Client: An asparagine on one of my target's helices sits where the nanobody's CDR2 and CDR3 both reach it. The target is the molecular chaperone DnaJ from Verrucomicrobiota: MRSEIFRERVAKDPHNTLFRYSLGQALFDEKAYADAQEHLELCVNSRDDWMMPRILLGKVLLETGDTAAAKPILEDALQLAVVQHHDDPAAELRSILEDLN

The starting nanobody is: EVQLVESGGRLVRTGGSLRLSCAASGSSISTYNVGWFRQAPGKEREVVALILRSNGTTWHADFVKGRFTISRDNAKNTVYLQMNSLKPEDTAVYYCAAQDSGSIKRYWGQGTQVTVSS

Backbone model:
């Protein structure tokens, strides 16, 4: 399993947030949403300017039915996408947020 | 909703040790992701260590690896930062912050000054 590879890497290098993000993404793809949430929350808290874990954390929260918690995180991700000039993520986030209203 | 008060910051010599406390009131600290942050003069605030509410998973920034340890005492509603092998570059105001899972809002303490002399 892809998540097991990154879990081993995180265990050997627990401060490496890139490995932790990869673990969170693999867990999300495997539909292990509660486990993914833990690792993505760490990534979000480690840096204020990191767009990708905010997008995935928001999607995890939507998948688990917590729309109220997901919206502000996705709004923050959109703000980062705009400021950092990530046009495709910004378009996706706008579509997701419109569907939640 | 949660109020945080840091304490324990003082002047210490290079190589010394110090324990910071972040006492919470108004809510149980265990329901929050909690972090220690620091800000040196003229620099941006940076994360030092985190403790997550879910499994109590801890994380430490690479620049403090092996020297600092975050911990939580639920009975005292307090999060700690044990700081060992202090260096002059650790001189900063240290803040604790609490964040609800899935929220972008942090509740900040007032900060406590740590000064490490040569």
């Amino acid at each position: 399993m892809r998540s097991e590879i990154f879990r081993e890497r995180v265990a050997k290098d627990p401060h490496n947030t890139l490995f932790r993000y990869s673990l969170g993404q693999a867990l999300f793809d495997e539909k292990a949403y509660a486990d993914a949430q833990e690792h993505l929350e760490l990534c979000v808290n480690s840096r204020d300017d990191w767009m990708m874990p905010r997008i995935l954390l928001g999607k995890v929260l939507l998948e688990t039915g917590d729309t109220a918690a997901a919206k502000p995180i996705l709004e923050d991700a959109l703000q980062l996408a705009v400021v950092q000039h990530h046009d495709d993520p910004a378009a996706e986030l706008r579509s997701i947020l419109e569907d939640l209203n | 909703e949660v109020q945080l008060v840091e304490s324990g910051g003082r002047l210490v010599r290079t190589g010394g040790s110090l324990r910071l406390s972040c006492a919470a009131s108004g809510s149980s600290i265990s329901t929050y992701n909690v972090g220690w942050f620091r800000q040196a003069p003229g620099k941006e605030r940076e994360v030092v260590a985190l403790i997550l509410r879910s499994n109590g998973t801890t994380w430490h920034a690479d620049f403090v690896k092996g020297r600092f340890t975050i911990s939580r005492d639920n009975a005292k509603n307090t999060v700690y930062l044990q700081m060992n092998s202090l260096k002059p570059e650790d001189t900063a105001v240290y803040y604790c912050a609490a964040q609800d899972s899935g929220s972008i809002k942090r509740y900040w303490g007032q900060g406590t000054q740590v000064t490490v002399s040569s």

How do they meet?

Consultant: That asparagine is Asn45, numbering sequentially along each chain and not by an antibody scheme. CDR2 lies across the target's Glu38, Leu42, Asn45 and Ser46 and reaches His15, while CDR3 meets Asn45 and the acidic Glu41, Asp48 and Asp76. Every structure and outcome here comes from computational prediction, with nothing measured in a lab.

Client: Take the binder mutations Trp59 to Met, Ile104 to Met and Arg106 to Tyr, together.

Consultant: Trp59 hydrogen-bonds to the target's His15 backbone and rests against Thr17, Leu42 and Ser46. Ile104 touches its Asp76, and Arg106 engages its Asn45 backbone and Asp48. The mutant is predicted to bind far worse than the start, which remains the incumbent, or best so far. No reliable complex emerges. Losing the broad indole or the salt bridge could matter, but their effects cannot be separated.

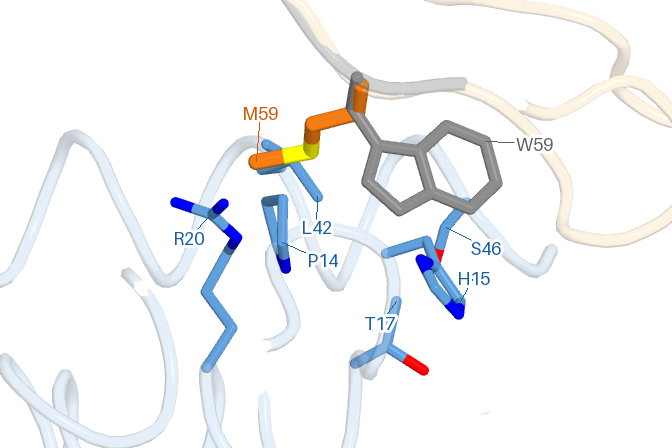
Trp59 to Met on the incumbent's pose, with the old side chain gray, the new one orange, and target residues including His15, Thr17 and Leu42 blue. Throughout, dashed lines are the polar contacts of just the one model drawn; the text goes by what most predictions agree on, which may be fewer bonds.

Client: What about Asn33 to Tyr, Leu50 to Lys and Ile104 to Arg?

Consultant: Asn33 in CDR1 grazes the target's Glu41 and Asn45, Leu50 in CDR2 lies against Asn45 and Ser46, and Ile104 meets Asp76. The modelled interaction gets much weaker, and the binder's placement becomes uncertain. Burying a lysine's charge where leucine fits is one possible cause.

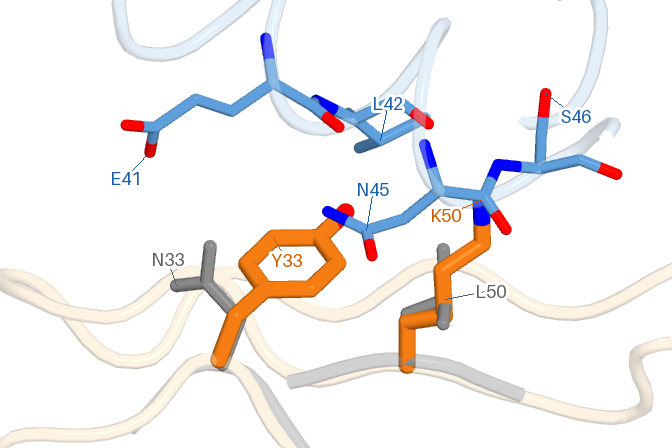
Leu50 to Lys and Asn33 to Tyr, overlaid on the incumbent's pose near target Glu41, Asn45 and Ser46.

Client: And Leu50 to Phe, Ser101 to Gly and Gly102 to His?

Consultant: Leu50 covers target Asn45 and Ser46. In CDR3, Ser101 hydrogen-bonds to target Glu41, while Gly102 skims Glu41, Leu61, Ala69 and Ile73. This mutant underperforms badly in silico. Its contacts cannot be read with confidence, though either new ring may crowd the interface.

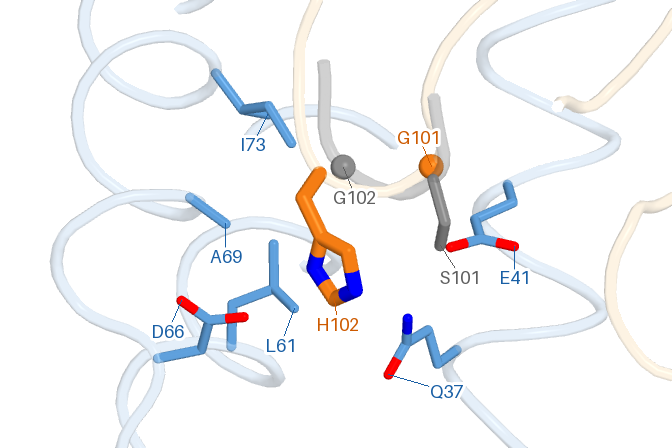
Gly102 to His and Ser101 to Gly near target Glu41, Leu61 and Ile73.

Client: How does Leu52 to Asp fare with Ser101 to Tyr and Gly102 to Glu?

Consultant: Leu52 in CDR2 leans on the target's Glu38 and Leu42, and the other two sit by its Glu41. Predicted affinity decreases sharply, leaving no trustworthy pose. The added carboxylates plausibly repel this acidic helix, although no single mutation can be blamed.

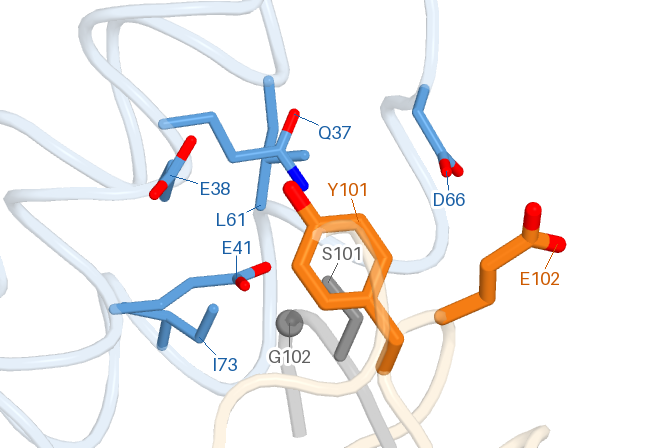
Gly102 to Glu and Ser101 to Tyr on the incumbent's pose, near target Glu38, Glu41 and Asp66.

Client: Suppose the only mutation is Ser101 to Thr.

Consultant: Serine's hydroxyl bonds to target Glu41. With threonine, predicted affinity is essentially unchanged, so the incumbent stays. Thr101 rests against Glu41 without that hydrogen bond, suggesting that the bond is worth little or that the packing compensates.

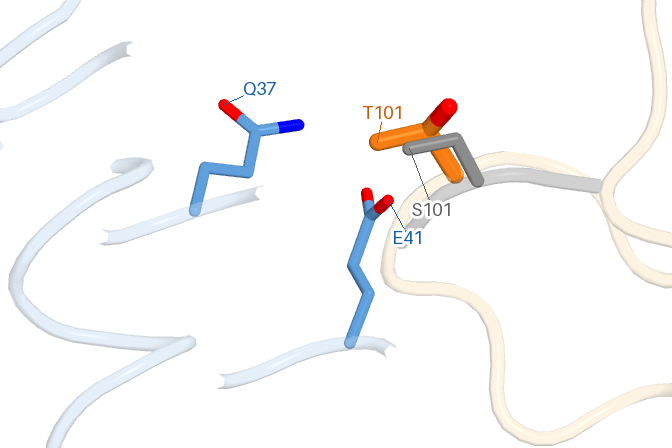
Ser101 to Thr beside target Gln37 and Glu41.

Client: And Ser101 to Lys?

Consultant: The same bond to Glu41 is at stake. This mutant is predicted to bind better and becomes the incumbent. Lys101 forms a salt bridge with target Asp66, and the binder's Gly102 backbone picks up a hydrogen bond to Glu41. Lysine's length probably carries a positive charge to an acid beyond the reach of serine or threonine.

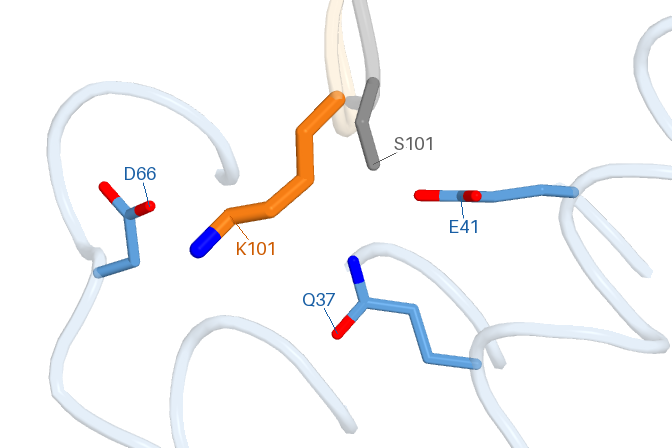
Ser101 to Lys with target Gln37, Glu41 and Asp66.

Client: Keeping Lys101, what does Thr57 to Arg do?

Consultant: Thr57 in CDR2 hydrogen-bonds to target Glu38. The modelled interaction gets far weaker, with no dependable arrangement of the chains. Arginine could in principle pair with that glutamate, but it may be too long here, and the target's own Arg20 is nearby.

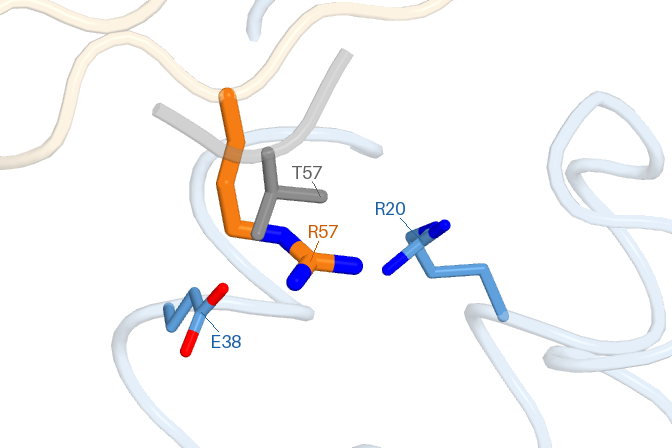
Thr57 to Arg with target Arg20 and Glu38.

Client: Consider Asn55 to Tyr, Gln99 to Ser and Ile104 to Val.

Consultant: In the incumbent, Asn55 in CDR2 only brushes target Glu38, while in CDR3 Gln99 hydrogen-bonds to Asn45 and Ile104 lies against Ile73. The mutant outperforms it in silico, and all three mutations carry forward. Tyr55 still only brushes Glu38, Ser99 keeps the Asn45 bond, and Val104 settles against target Asp76. These similar contacts do not explain the gain or assign the credit.

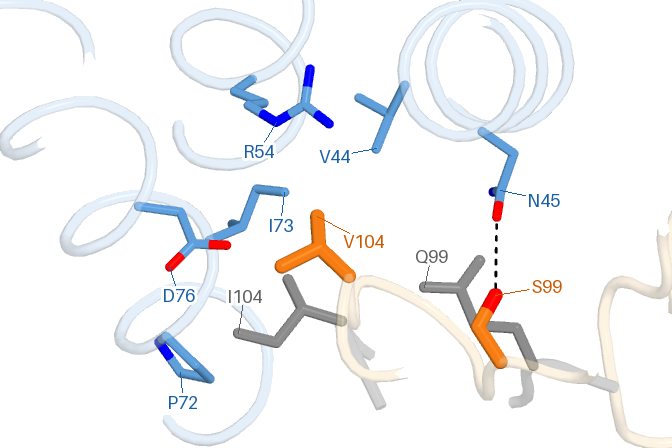
Ile104 to Val and Gln99 to Ser near target Asn45, Ile73 and Asp76.

Client: What happens with Leu52 to Arg?

Consultant: Leu52 nestles against the target's Glu38 and Leu42. Predicted affinity decreases steeply, and no convincing complex forms. The position probably needs a compact nonpolar side chain despite the surrounding acids, which would also fit the mutant containing Asp52.

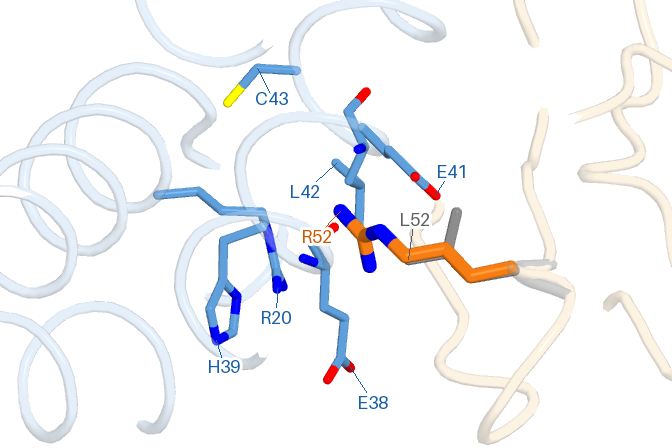
Leu52 to Arg, placed on the incumbent's pose by target Glu38, Glu41 and Leu42.

Client: And Thr57 to Ile?

Consultant: Threonine offers its hydroxyl to target Glu38. The mutant is predicted to bind worse, so Thr57 stays. Isoleucine loses the bond and makes only glancing contact with target Arg20 and Leu42. Since both side chains are beta-branched, the hydroxyl is likely what counts.

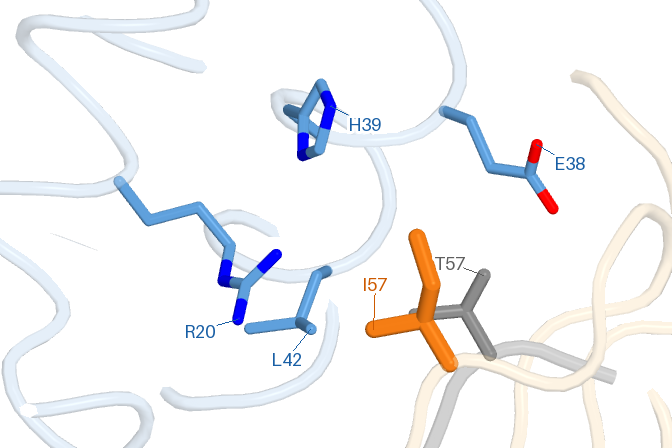
Thr57 to Ile among target Arg20, Glu38 and Leu42.

Client: How about Asn33 to Pro, Arg53 to His and Trp59 to Tyr?

Consultant: Target Glu41 now takes a hydrogen bond from Asn33 and a salt bridge from Arg53 in CDR2, while Trp59 spans the patch from His15 to Ser46. The mutant underperforms by a wide margin in silico and has no clear pose. Weakening the hold on Glu41, shrinking the aromatic ring or straining CDR1 with proline could each contribute.

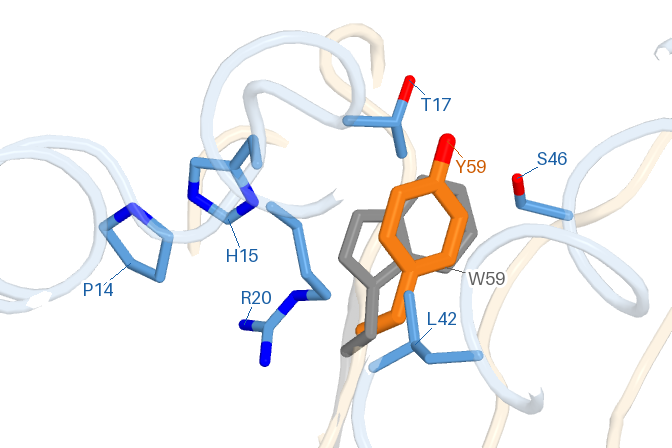
Trp59 to Tyr on the incumbent's pose, with target His15, Thr17, Leu42 and Ser46.

Client: What of Asn33 to His, Leu50 to Asn and Ser99 to Asp?

Consultant: Asn33 bonds to target Glu41, Leu50 covers Asn45 and Ser46, and Ser99 bonds to Asn45. The modelled interaction gets much weaker, and the docking is unresolved. Lost nonpolar packing and an added negative charge are both candidate causes.

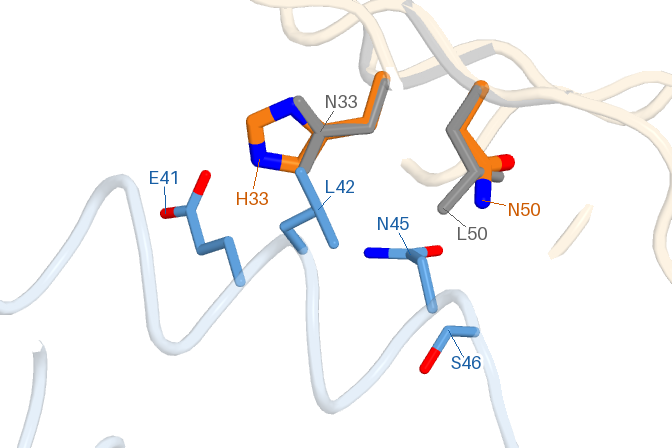
Asn33 to His and Leu50 to Asn, overlaid on the incumbent's pose near target Glu41, Asn45 and Ser46.

Client: What does Ser99 to Lys do alone?

Consultant: Serine's partner is target Asn45. The mutant is predicted to bind about as well, and Ser99 stays. Lys99 gives up the hydrogen bond and sits near the target's positive Arg54 without finding a salt bridge. The contacts do not show why that costs so little.

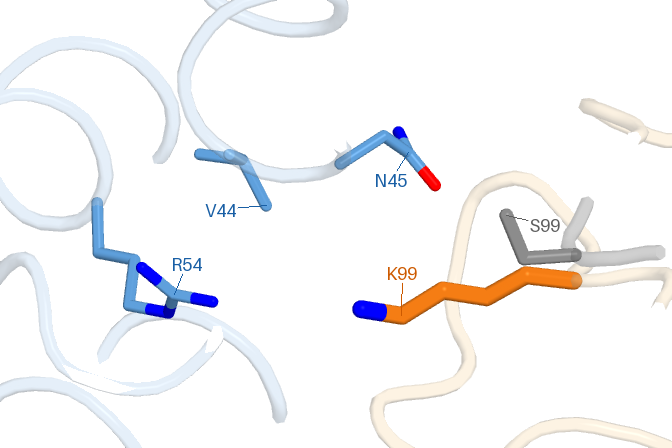
Ser99 to Lys near target Val44, Asn45 and Arg54.

Client: And Ser99 to Asp by itself?

Consultant: Again the serine bonded to Asn45 is replaced. Predicted affinity decreases greatly, with no credible pose to inspect. Repulsion from target Asp48 is a reasonable guess. This mutation could be enough to account for the earlier triple mutant containing it, though that does not clear the other two.

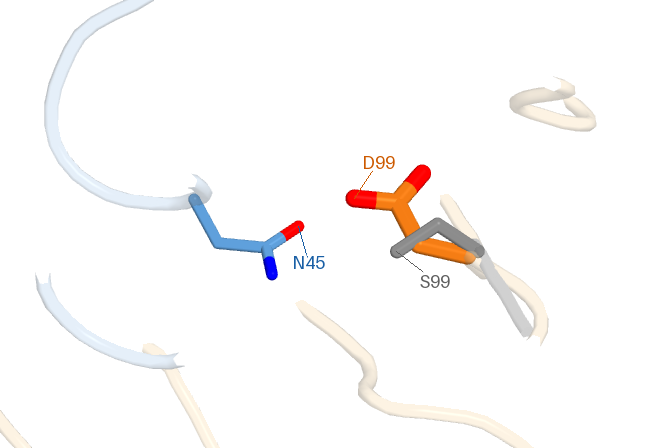
Ser99 to Asp, set on the incumbent's pose beside target Asn45.

Client: What about Ser99 to Arg?

Consultant: The comparison is still with serine and its bond to Asn45. The modelled interaction gets far stronger, making this the incumbent. Arg99 keeps that bond and adds a salt bridge to target Asp48, despite lying near target Arg54. Its broad guanidinium group can serve both partners at once, which probably sets it apart from lysine.

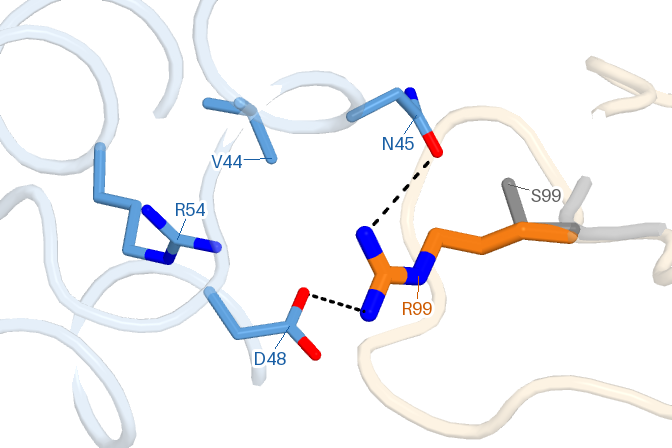
Ser99 to Arg with target Asn45, Asp48 and Arg54.

Client: From there, how does Val104 to Arg fare?

Consultant: Val104 sits against the target's Pro72 and Asp76. The mutant is predicted to bind much worse. Arg104 does form a salt bridge with Asp76, but the binder shifts: Asn33 loses its bond to target Glu41, and Val47 and Trp59 come away from target Ser46. Accommodating the long side chain apparently costs more than the new pair returns.

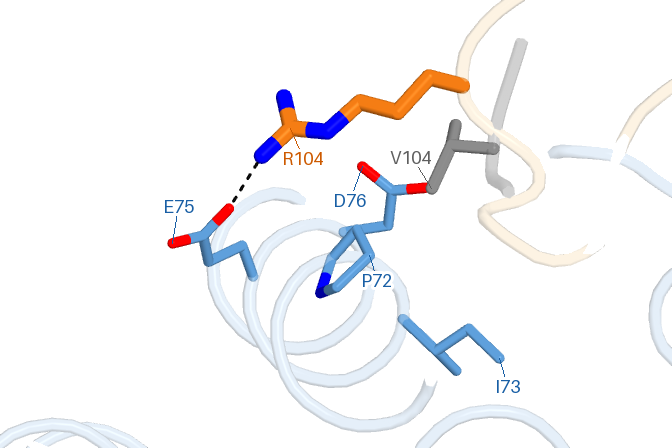
Val104 to Arg near target Pro72, Ile73 and Asp76.

Client: And Arg99 to Gln, the starting residue?

Consultant: Arg99 holds target Asn45 and Asp48. With glutamine, the design underperforms heavily in silico. The Asn45 bond survives and Val104 gains contact with target Ile73, but the salt bridge is gone. That points to the pairing with Asp48 as arginine's main advantage.

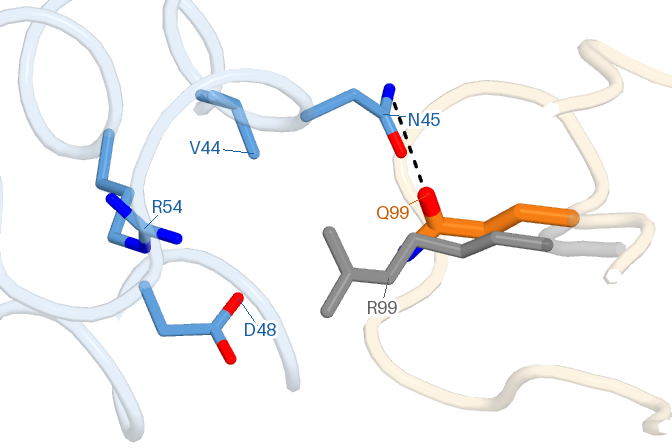
Arg99 to Gln with target Asn45, Asp48 and Arg54.

Client: What does Val104 to Asp do?

Consultant: Valine touches target Pro72 and Asp76. Predicted affinity decreases drastically, and the binder finds no well-defined position. A carboxylate facing Asp76 is probably repelled. Taken with the arginine result, this suggests a place for a modest nonpolar side chain.

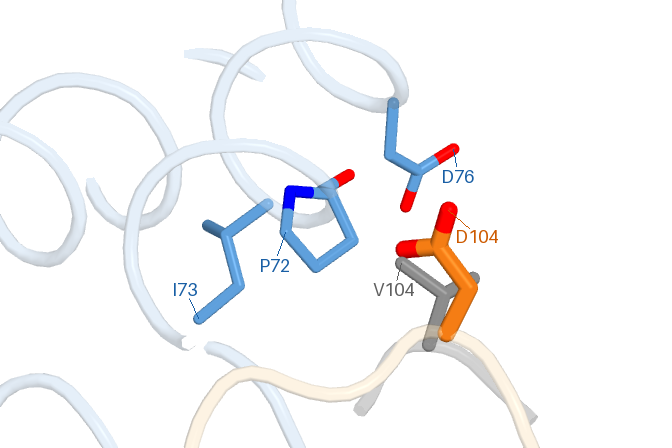
Val104 to Asp on the incumbent's pose, near target Pro72, Ile73 and Asp76.

Client: Which design comes out best overall?

Consultant: The one carrying Asn55 to Tyr, Gln99 to Arg, Ser101 to Lys and Ile104 to Val, which is predicted to bind far better than the start and has a confidently modelled interface: EVQLVESGGRLVRTGGSLRLSCAASGSSISTYNVGWFRQAPGKEREVVALILRSYGTTWHADFVKGRFTISRDNAKNTVYLQMNSLKPEDTAVYYCAARDKGSVKRYWGQGTQVTVSS

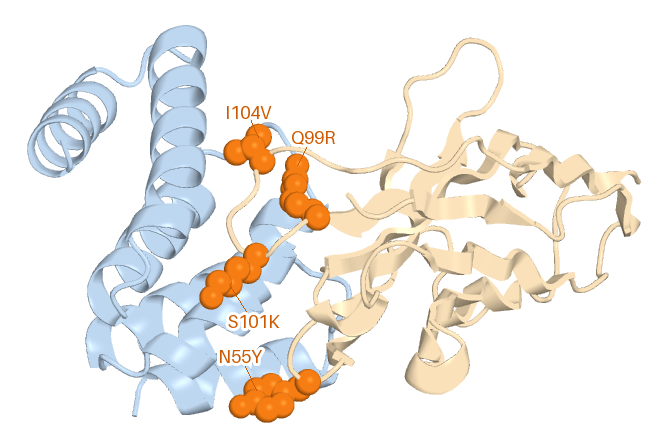
The whole final complex, with the target pale blue, the binder pale orange, and side chains that differ from the start as orange spheres.

Client: So what does this target want from a binder?

Consultant: The predictions favor precisely placed positive charges. Arg99 and Arg106 each engage the target's Asn45 and Asp48, and Lys101 reaches its Asp66. They also favor a nonpolar center, with Leu50, Leu52 and Trp59 covering the target around Leu42 and Ser46, and a compact residue such as Val104 against its Pro72 and Asp76. Thr57 supplies a hydroxyl for target Glu38, while Asn33 and Arg53 hold Glu41. Single mutations support the preferences at binder positions 52, 57, 99, 101 and 104, whereas the rest depend on contacts and combined mutants.

The predictions argue against aspartate at 99 or 104, against giving up the hydroxyl at 57, and against arginine at 52, 57 or 104. Acidic as this surface is, a positive charge is expected to help only where it reaches a partner without disturbing the packing around it.